Mutations in a nanobody designed against a Bacteroidota carrier domain-containing protein

The target was a carrier domain-containing protein from Bacteroidota, possibly a single domain of it, with the sequence: MEQVKDKQFLLDYIKTEFLSNTEIEGFNEDTPLVSSRIMDSISTIQLVDFIEKEFEVEFFHHEVDQENLDSVNLMWEFIKSKKQ

The starting nanobody, numbered sequentially along its chain, was: QVQLVESGGGSVQAGGSLRLSCAASGYTLSLYEVGWFRQAPGKEREGVAALENGGSSLYYADSVKGRFTVSLDNAKNTVYLQMNSLKPEDTALYYCAALVYYEGPGQRTISSLYWGQGTQVTVSA

Modelled complex:
């Protein structure tokens, strides 16, 4: 359970898979990703697919929004809300 | 409600060409960020090509660069993927997807994500 997927796992995945070609310093769980345009549309959509698969949650179309996706902390709160 | 309807898939021999279409209703495409994705058997879905910022920026995956072209026809509210010099490794189920924004891409506040149904492309050796 704790070795499963946690917030740090999500943070590390985003850094490695979507930010590796970006000169970003100080990336953390509160860093704005979508509103800042650090993540583009392709990466954002791929991240939604990843979250659904790895955390076994489903985004309804209206849940793919900035309030749920603009930082790792927001994504984590969404994931927890879908698992209650 | 936004709907995306895909067409143009089929079977071709290697070296051939296909043109995929993604017609949108319920929203004006110049206000979307729209992309093409594909999923080959046993693989994860991957981004292929996209129009961003209302078409002012283009993305292409390295594997298709120089062979595929994404374009928008505003009058028909339709995004196209022109696929040339097709290879067997391009065989996949192709989807279009749109990120919808409040009041348009200039506002950059994502409100929803919509997918098309997928259209099969099969490239024979």
């Amino acid at each position: 359970m704790e070795q499963v997927k946690d917030k740090q796992f999500l943070l590390d995945y985003i850094k490695t898979e979507f930010l590796s070609n970006t000169e970003i310093e100080g990336f953390n769980e509160d860093t704005p990703l979508v509103s800042s345009r650090i993540m583009d549309s392709i990466s954002t959509i791929q991240l939604v697919d990843f979250i659904e698969k790895e955390f076994e949650v489903e985004f309804f179309h209206h849940e793919v929004d900035q309030e749920n996706l603009d930082s790792v902390n927001l994504m984590w709160e969404f994931i927890k809300s879908k698992k209650q | 409600q936004v709907q995306l309807v895909e067409s143009g898939g089929g079977s071709v021999q290697a070296g051939g060409s296909l043109r995929l279409s993604c017609a949108a209703s319920g929203y004006t495409l110049s206000l979307y960020e729209v992309g093409w994705f594909r999923q080959a058997p046993g693989k994860e879905r991957e981004g292929v090509a996209a129009l961003e910022n209302g078409g002012s920026s283009l993305y292409y995956a390295d594997s298709v660069k120089g062979r595929f072209t994404v374009s928008l026809d505003n009058a028909k509210n339709t995004v196209y993927l022109q696929m040339n010099s097709l290879k067997p490794e391009d065989t996949a189920l192709y989807y279009c997807a749109a990120l919808v924004y409040y009041e348009g891409p200039g506002q950059r506040t994502i409100s929803s994500l919509y997918w098309g149904q997928g259209t099969q492309v099969t490239v024979s050796a």

All structures and all changes in binding described here were predicted by computation, and none was checked by measurement.

Trial 1 introduced Y101E+L113S into the starting design, and predicted affinity fell sharply. In the binder's CDR3, Tyr101 had only grazed target Ser41, whereas Leu113 had packed against target Ile45 and Val64 and formed a main-chain hydrogen bond with His61. The variant had no reliable modelled pose. Replacing leucine with a small polar serine plausibly stripped away hydrophobic contact, although the new charge at position 101 may also have contributed. The starting design remained the running best.

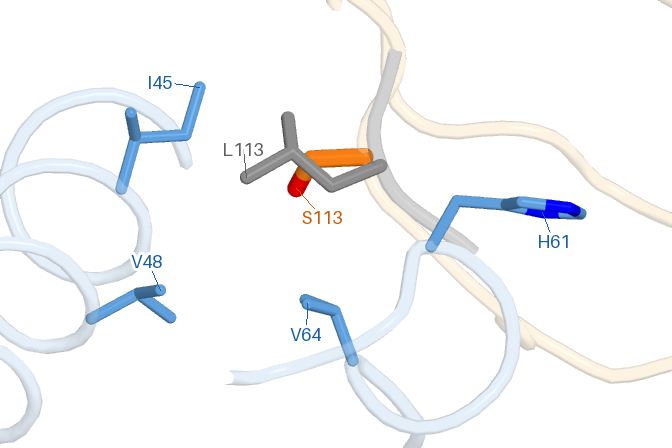
L113S overlaid on the earlier pose near target Ile45, Val48, His61 and Val64, with the old side chain in gray, the new one in orange and target residues in blue. The close-ups each come from a single predicted structure, whose polar contacts are dashed; the text goes by what most predictions agree on, which may be fewer bonds.

Trial 2 made A97F, at the base of CDR3, and gave a better predicted binder. Ala97 had scarcely reached target Ile45, but Phe97 packed against both Ile42 and Ile45. The aromatic ring probably filled space beside these helical isoleucines that a methyl group had left empty. Elsewhere, binder Phe37 gained contact with target Gln46 and binder Glu103 formed a salt bridge with target Arg37, while binder Leu99 lost contact with Ile45. This variant became the running best.

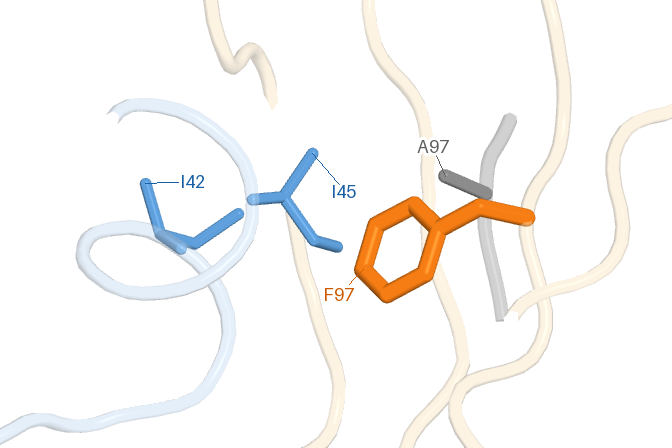
A97F beside target Ile42 and Ile45.

Trial 3 tested F97M+S111L, and the variant was far less likely to bind, by the model. Phe97 had rested on target Ile42 and Ile45, and CDR3 Ser111 had lain only loosely against target His61, His62, Val64 and Asp65. No dependable pose was obtained. Flexible methionine may have been a poor substitute for the flat ring, but its effect could not be separated from that of Leu111. Neither mutation was kept.

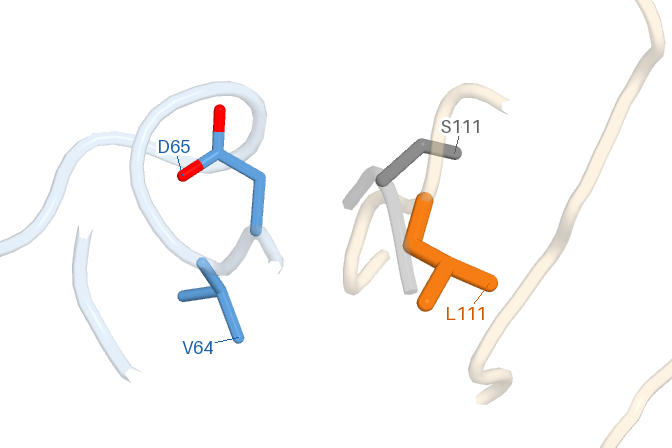
S111L overlaid on the earlier pose near target Val64 and Asp65.

With L99S in trial 4, computed binding went down steeply. CDR3 Leu99 had packed against target Ser41, and the serine hydrogen-bonded to that residue instead. The pose shifted: binder Tyr32 reached target Arg37 and binder Glu33 bonded to the Ser41 backbone, but binder Phe37 and Ala50 came away from target Ile42, and Phe37 also left Gln46. The new polar contacts apparently did not make up for the lost nonpolar packing, and Leu99 was retained.

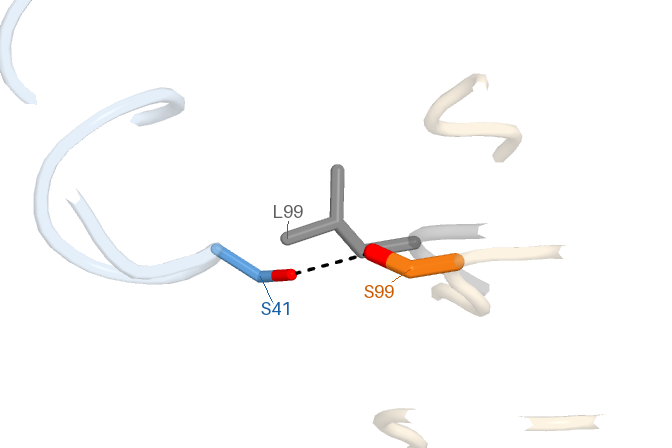
L99S beside target Ser41, with the earlier binder overlaid on the new pose.

Trial 5 made I110P, and predicted affinity fell. CDR3 Ile110 had packed against target Val34, Val64, Asp65 and Gln66, pairing its main chain with that of Gln66. Proline kept only the Asp65 contact. It has no amide hydrogen, restricts the backbone and reaches less far than isoleucine, which could account for losing both the hydrogen bond and the packing. Binder Glu103 also lost its salt bridge to target Arg37, and binder Arg108 its hydrogen bond to the target Met39 backbone. The mutation was dropped.

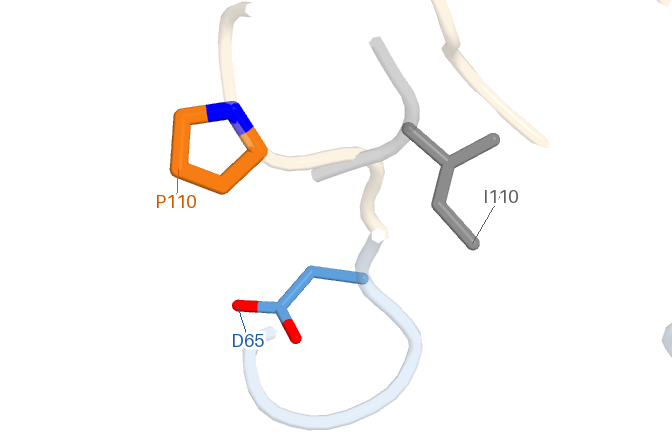
I110P beside target Asp65, with the earlier binder overlaid on the new pose.

In trial 6, S112Y produced a much poorer predicted binder. CDR3 Ser112 had lain against target His61 and shared a main-chain hydrogen bond with Val64. The tyrosine variant could not be placed on the target with confidence. Where the main chains approached so closely, there was probably too little room for a bulky ring. The running best was unchanged.

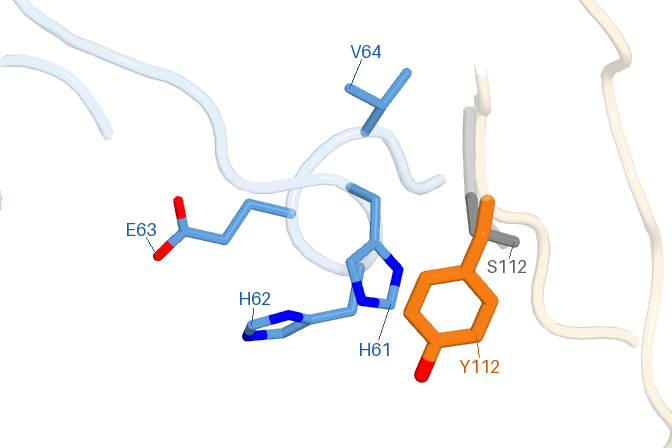
S112Y overlaid on the earlier pose near target His61, His62, Glu63 and Val64.

Trial 7 combined F97Y+L113M, and computed binding went down markedly. Tyr97 touched target Ser41 and Ile45, giving up the Ile42 contact that phenylalanine had made. Met113 kept Ile45 and Val64 and added Ser41, but its main-chain partner changed from target His61 to Val64, while binder Ser111 paired with Gln66. In the shifted pose, binder Phe37 lost target Ile42 and Gln46, despite new contacts by binder Arg45. These changes suggested that CDR3 had slipped out of register along the target. Either the added hydroxyl or the longer methionine could have been responsible, and both were discarded.

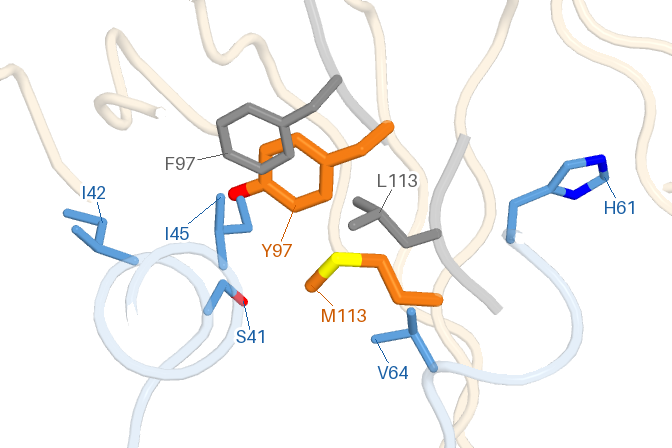
F97Y+L113M among target Ser41, Ile42, Ile45, His61 and Val64.

Trial 8 introduced I110H, and predicted affinity fell a long way. His110 touched only target Gln66, without the main-chain hydrogen bond or the packing on Val34, Val64 and Asp65 that isoleucine had provided. The pose moved, taking binder Phe37 off target Ile42 and Gln46 and bringing binder Glu44 near the like charge of target Asp49. A flat, polar imidazole seemed ill suited to a site lined by valines, and the mutation was not kept.

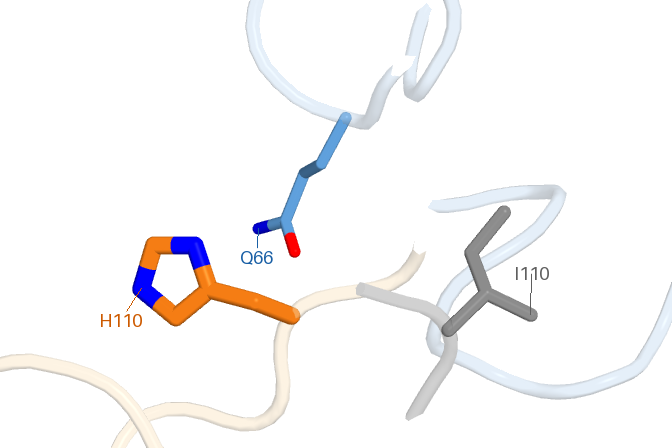
I110H beside target Gln66, with the earlier binder overlaid on the new pose.

Trial 9 introduced I110L, and predicted affinity rose. Leucine preserved the packing on target Val34, Val64, Asp65 and Gln66 and the main-chain bond to Gln66. Because its partners were the same, the contacts did not fully explain the gain; moving the branch point farther from the backbone may have improved the fit. Binder Leu99 also regained target Ile45. The links from binder Glu103 to target Arg37 and from binder Arg108 to target Met39 disappeared, as in trial 5, suggesting that they were dispensable. The variant, carrying A97F+I110L, became the running best.

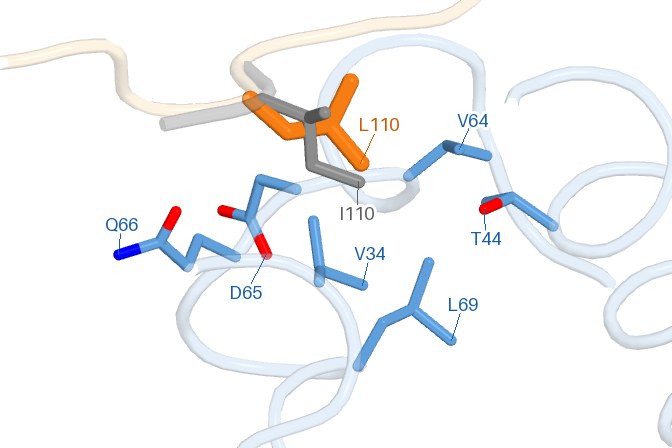
I110L among target Val34, Thr44, Val64, Asp65, Gln66 and Leu69.

In trial 10, E33R+F97Y made the design much less likely to bind, by the model. CDR1 Glu33 had packed against target Ser41, and Phe97 against Ser41, Ile42 and Ile45. No credible pose emerged. Tyr97 had now appeared in two variants with large predicted losses, consistent with a hydroxyl being unwelcome beside the isoleucines. It was never tested alone, however, and the long, positively charged Arg33 could also have been disruptive. Neither mutation was carried forward.

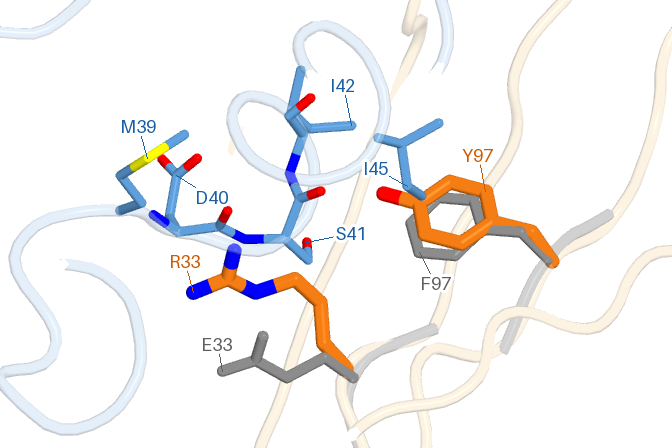
E33R+F97Y overlaid on the earlier pose near target Met39, Asp40, Ser41, Ile42 and Ile45.

Trial 11 made S112G, and computed binding was essentially unchanged. Glycine kept the main-chain hydrogen bond to target Val64. Together with the tyrosine result, this suggested that position 112 contributed through its backbone and needed to be small, with little role for the serine hydroxyl. The running best kept Ser112.

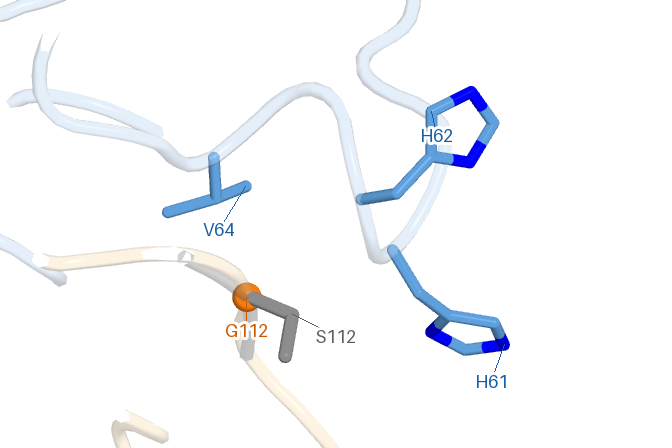
S112G near target His61, His62 and Val64.

With S111G in trial 12, predicted affinity stayed about level. Like serine, glycine only brushed target His61, His62, Val64 and Asp65, so the side chain seemed to have had little to contribute. The mutation was not adopted.

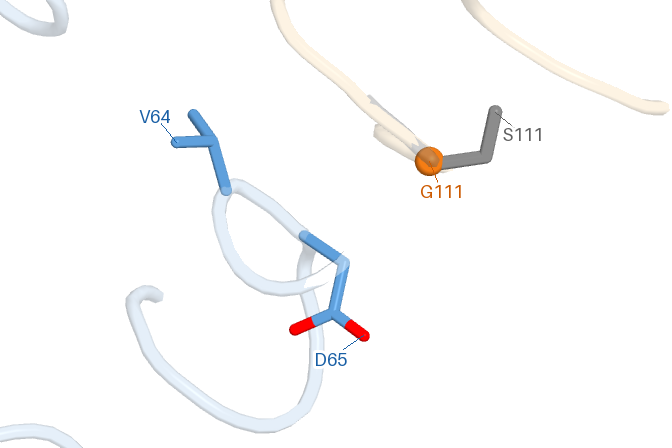
S111G near target Val64 and Asp65.

Trial 13 tested N53S in CDR2 and gave a comparable predicted binder. Asn53 had hydrogen-bonded to target Arg37, whereas the shorter serine made no persistent contact. Binder Glu52 lost a hydrogen bond to target Ser41 but also moved away from the like charge of Asp40, and binder Leu99 lost target Ile45. These changes may have offset one another, or each may have mattered little. Asn53 was retained.

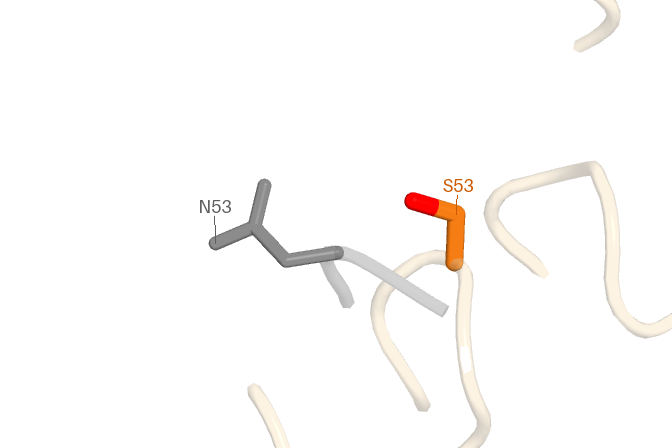
N53S, with the earlier binder overlaid on the new pose and no target residue close enough to be drawn.

Trial 14 paired L99Q+L113T, and predicted affinity fell steeply. Both leucines had packed against target Ile45, with Leu99 also touching Ser41 and Leu113 also touching Val64. The variant had no trustworthy pose. Polar side chains probably covered this hydrophobic surface poorly, in keeping with trials 1 and 4, although the two effects could not be separated. Both leucines stayed.

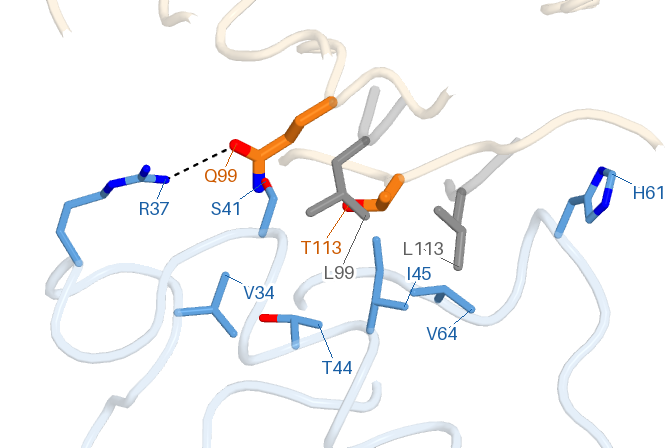
L99Q+L113T near target Val34, Arg37, Ser41, Thr44, Ile45, His61 and Val64.

After Y114F in trial 15, the design was about as likely to bind as before, by the model. CDR3 Tyr114 had both packed against and hydrogen-bonded to target His61, and phenylalanine kept only the packing. The hydroxyl therefore appeared to add little. The running best was unchanged.

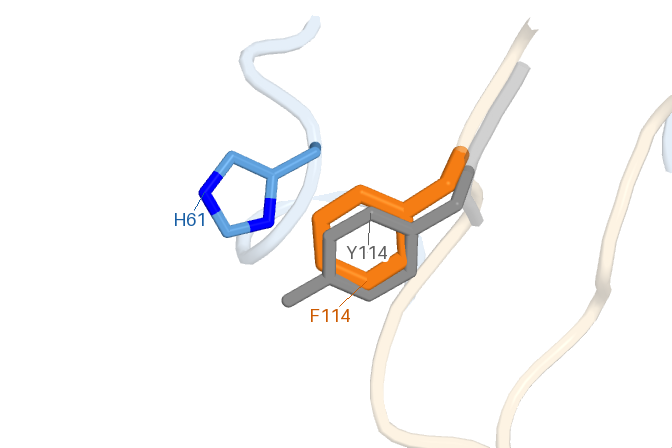
Y114F beside target His61.

Trial 16 combined E33D+T109V, and computed binding went up. Asp33 kept the packing that glutamate had made on target Ser41 and added a hydrogen bond to it, perhaps because the shorter side chain placed its carboxylate better. CDR3 Val109 packed against target Gln66 as threonine had, with a methyl group in place of the hydroxyl. Binder Leu113 gained a further backbone hydrogen bond to target His61, while binder Tyr114 lost its hydrogen bond to that residue. Neither mutation was tested alone, so the gain belonged to the pair, and both entered the running best.

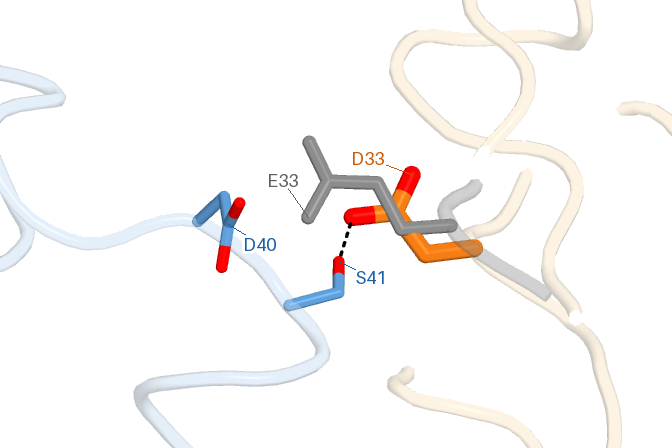
E33D beside target Asp40 and Ser41.

Trial 17 made S111R, and predicted affinity hardly moved. Arginine, like serine and glycine, only skimmed target His61, His62, Val64 and Asp65, and it formed no salt bridge with the aspartate. The side chain probably pointed toward solvent. This tolerance made F97M the likelier cause of the loss in trial 3, although Leu111 was never examined alone. The mutation was not adopted.

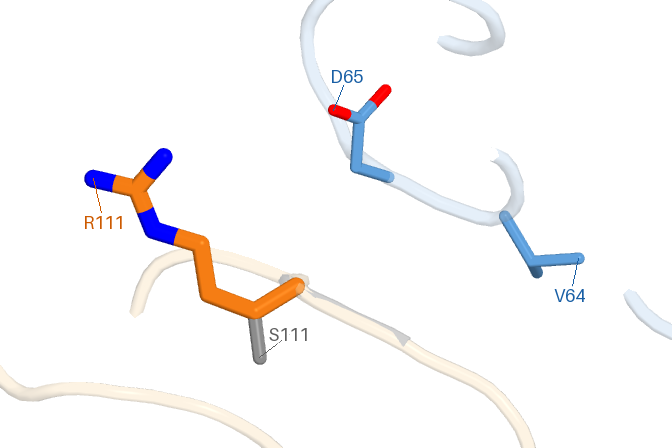
S111R near target Val64 and Asp65.

The best design overall came from trial 16 and carried E33D+A97F+T109V+I110L. It was a far better predicted binder than the starting nanobody, with a confidently modelled interface, and its sequence was: QVQLVESGGGSVQAGGSLRLSCAASGYTLSLYDVGWFRQAPGKEREGVAALENGGSSLYYADSVKGRFTVSLDNAKNTVYLQMNSLKPEDTALYYCFALVYYEGPGQRVLSSLYWGQGTQVTVSA

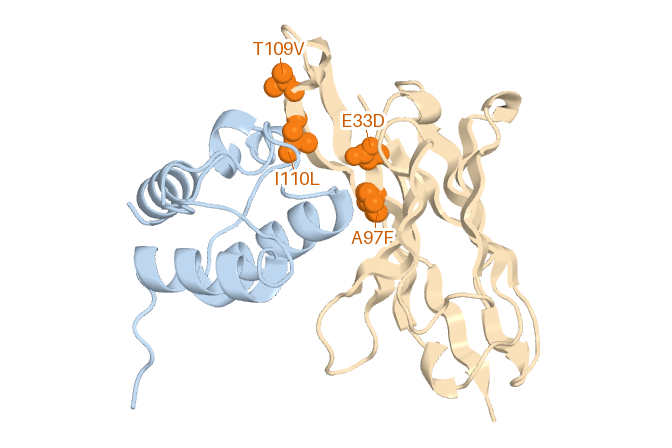
The final complex, with the target in pale blue, the binder in pale orange and the side chains that differ from the start as orange spheres.

Overall, the predictions favored a binder that covered target Ile42 and Ile45 with nonpolar side chains, chiefly phenylalanine at position 97 and leucines at 99 and 113. Binder Phe37, Ala50, Tyr59 and Trp115 completed this surface, and binder Glu44 and Arg45 formed salt bridges with target Lys53 and Asp49, although none of these was varied. The predictions also favored main-chain pairing of binder residues 110, 112 and 113 with target Gln66, Val64 and His61, respectively. This went with an aliphatic side chain at 110, preferably leucine, against target Val34 and Val64, and a small residue at 112. Asp33, bonded to target Ser41, and Val109, against Gln66, were favored as a pair, while positions 53, 111 and 114 tolerated the single mutations tried. The predictions argued against serine at 99, proline or histidine at 110 and a bulky ring at 112. Less certainly, since these appeared only in combinations, they also disfavored replacing Phe97 or Leu113, glutamine at 99 and arginine at 33.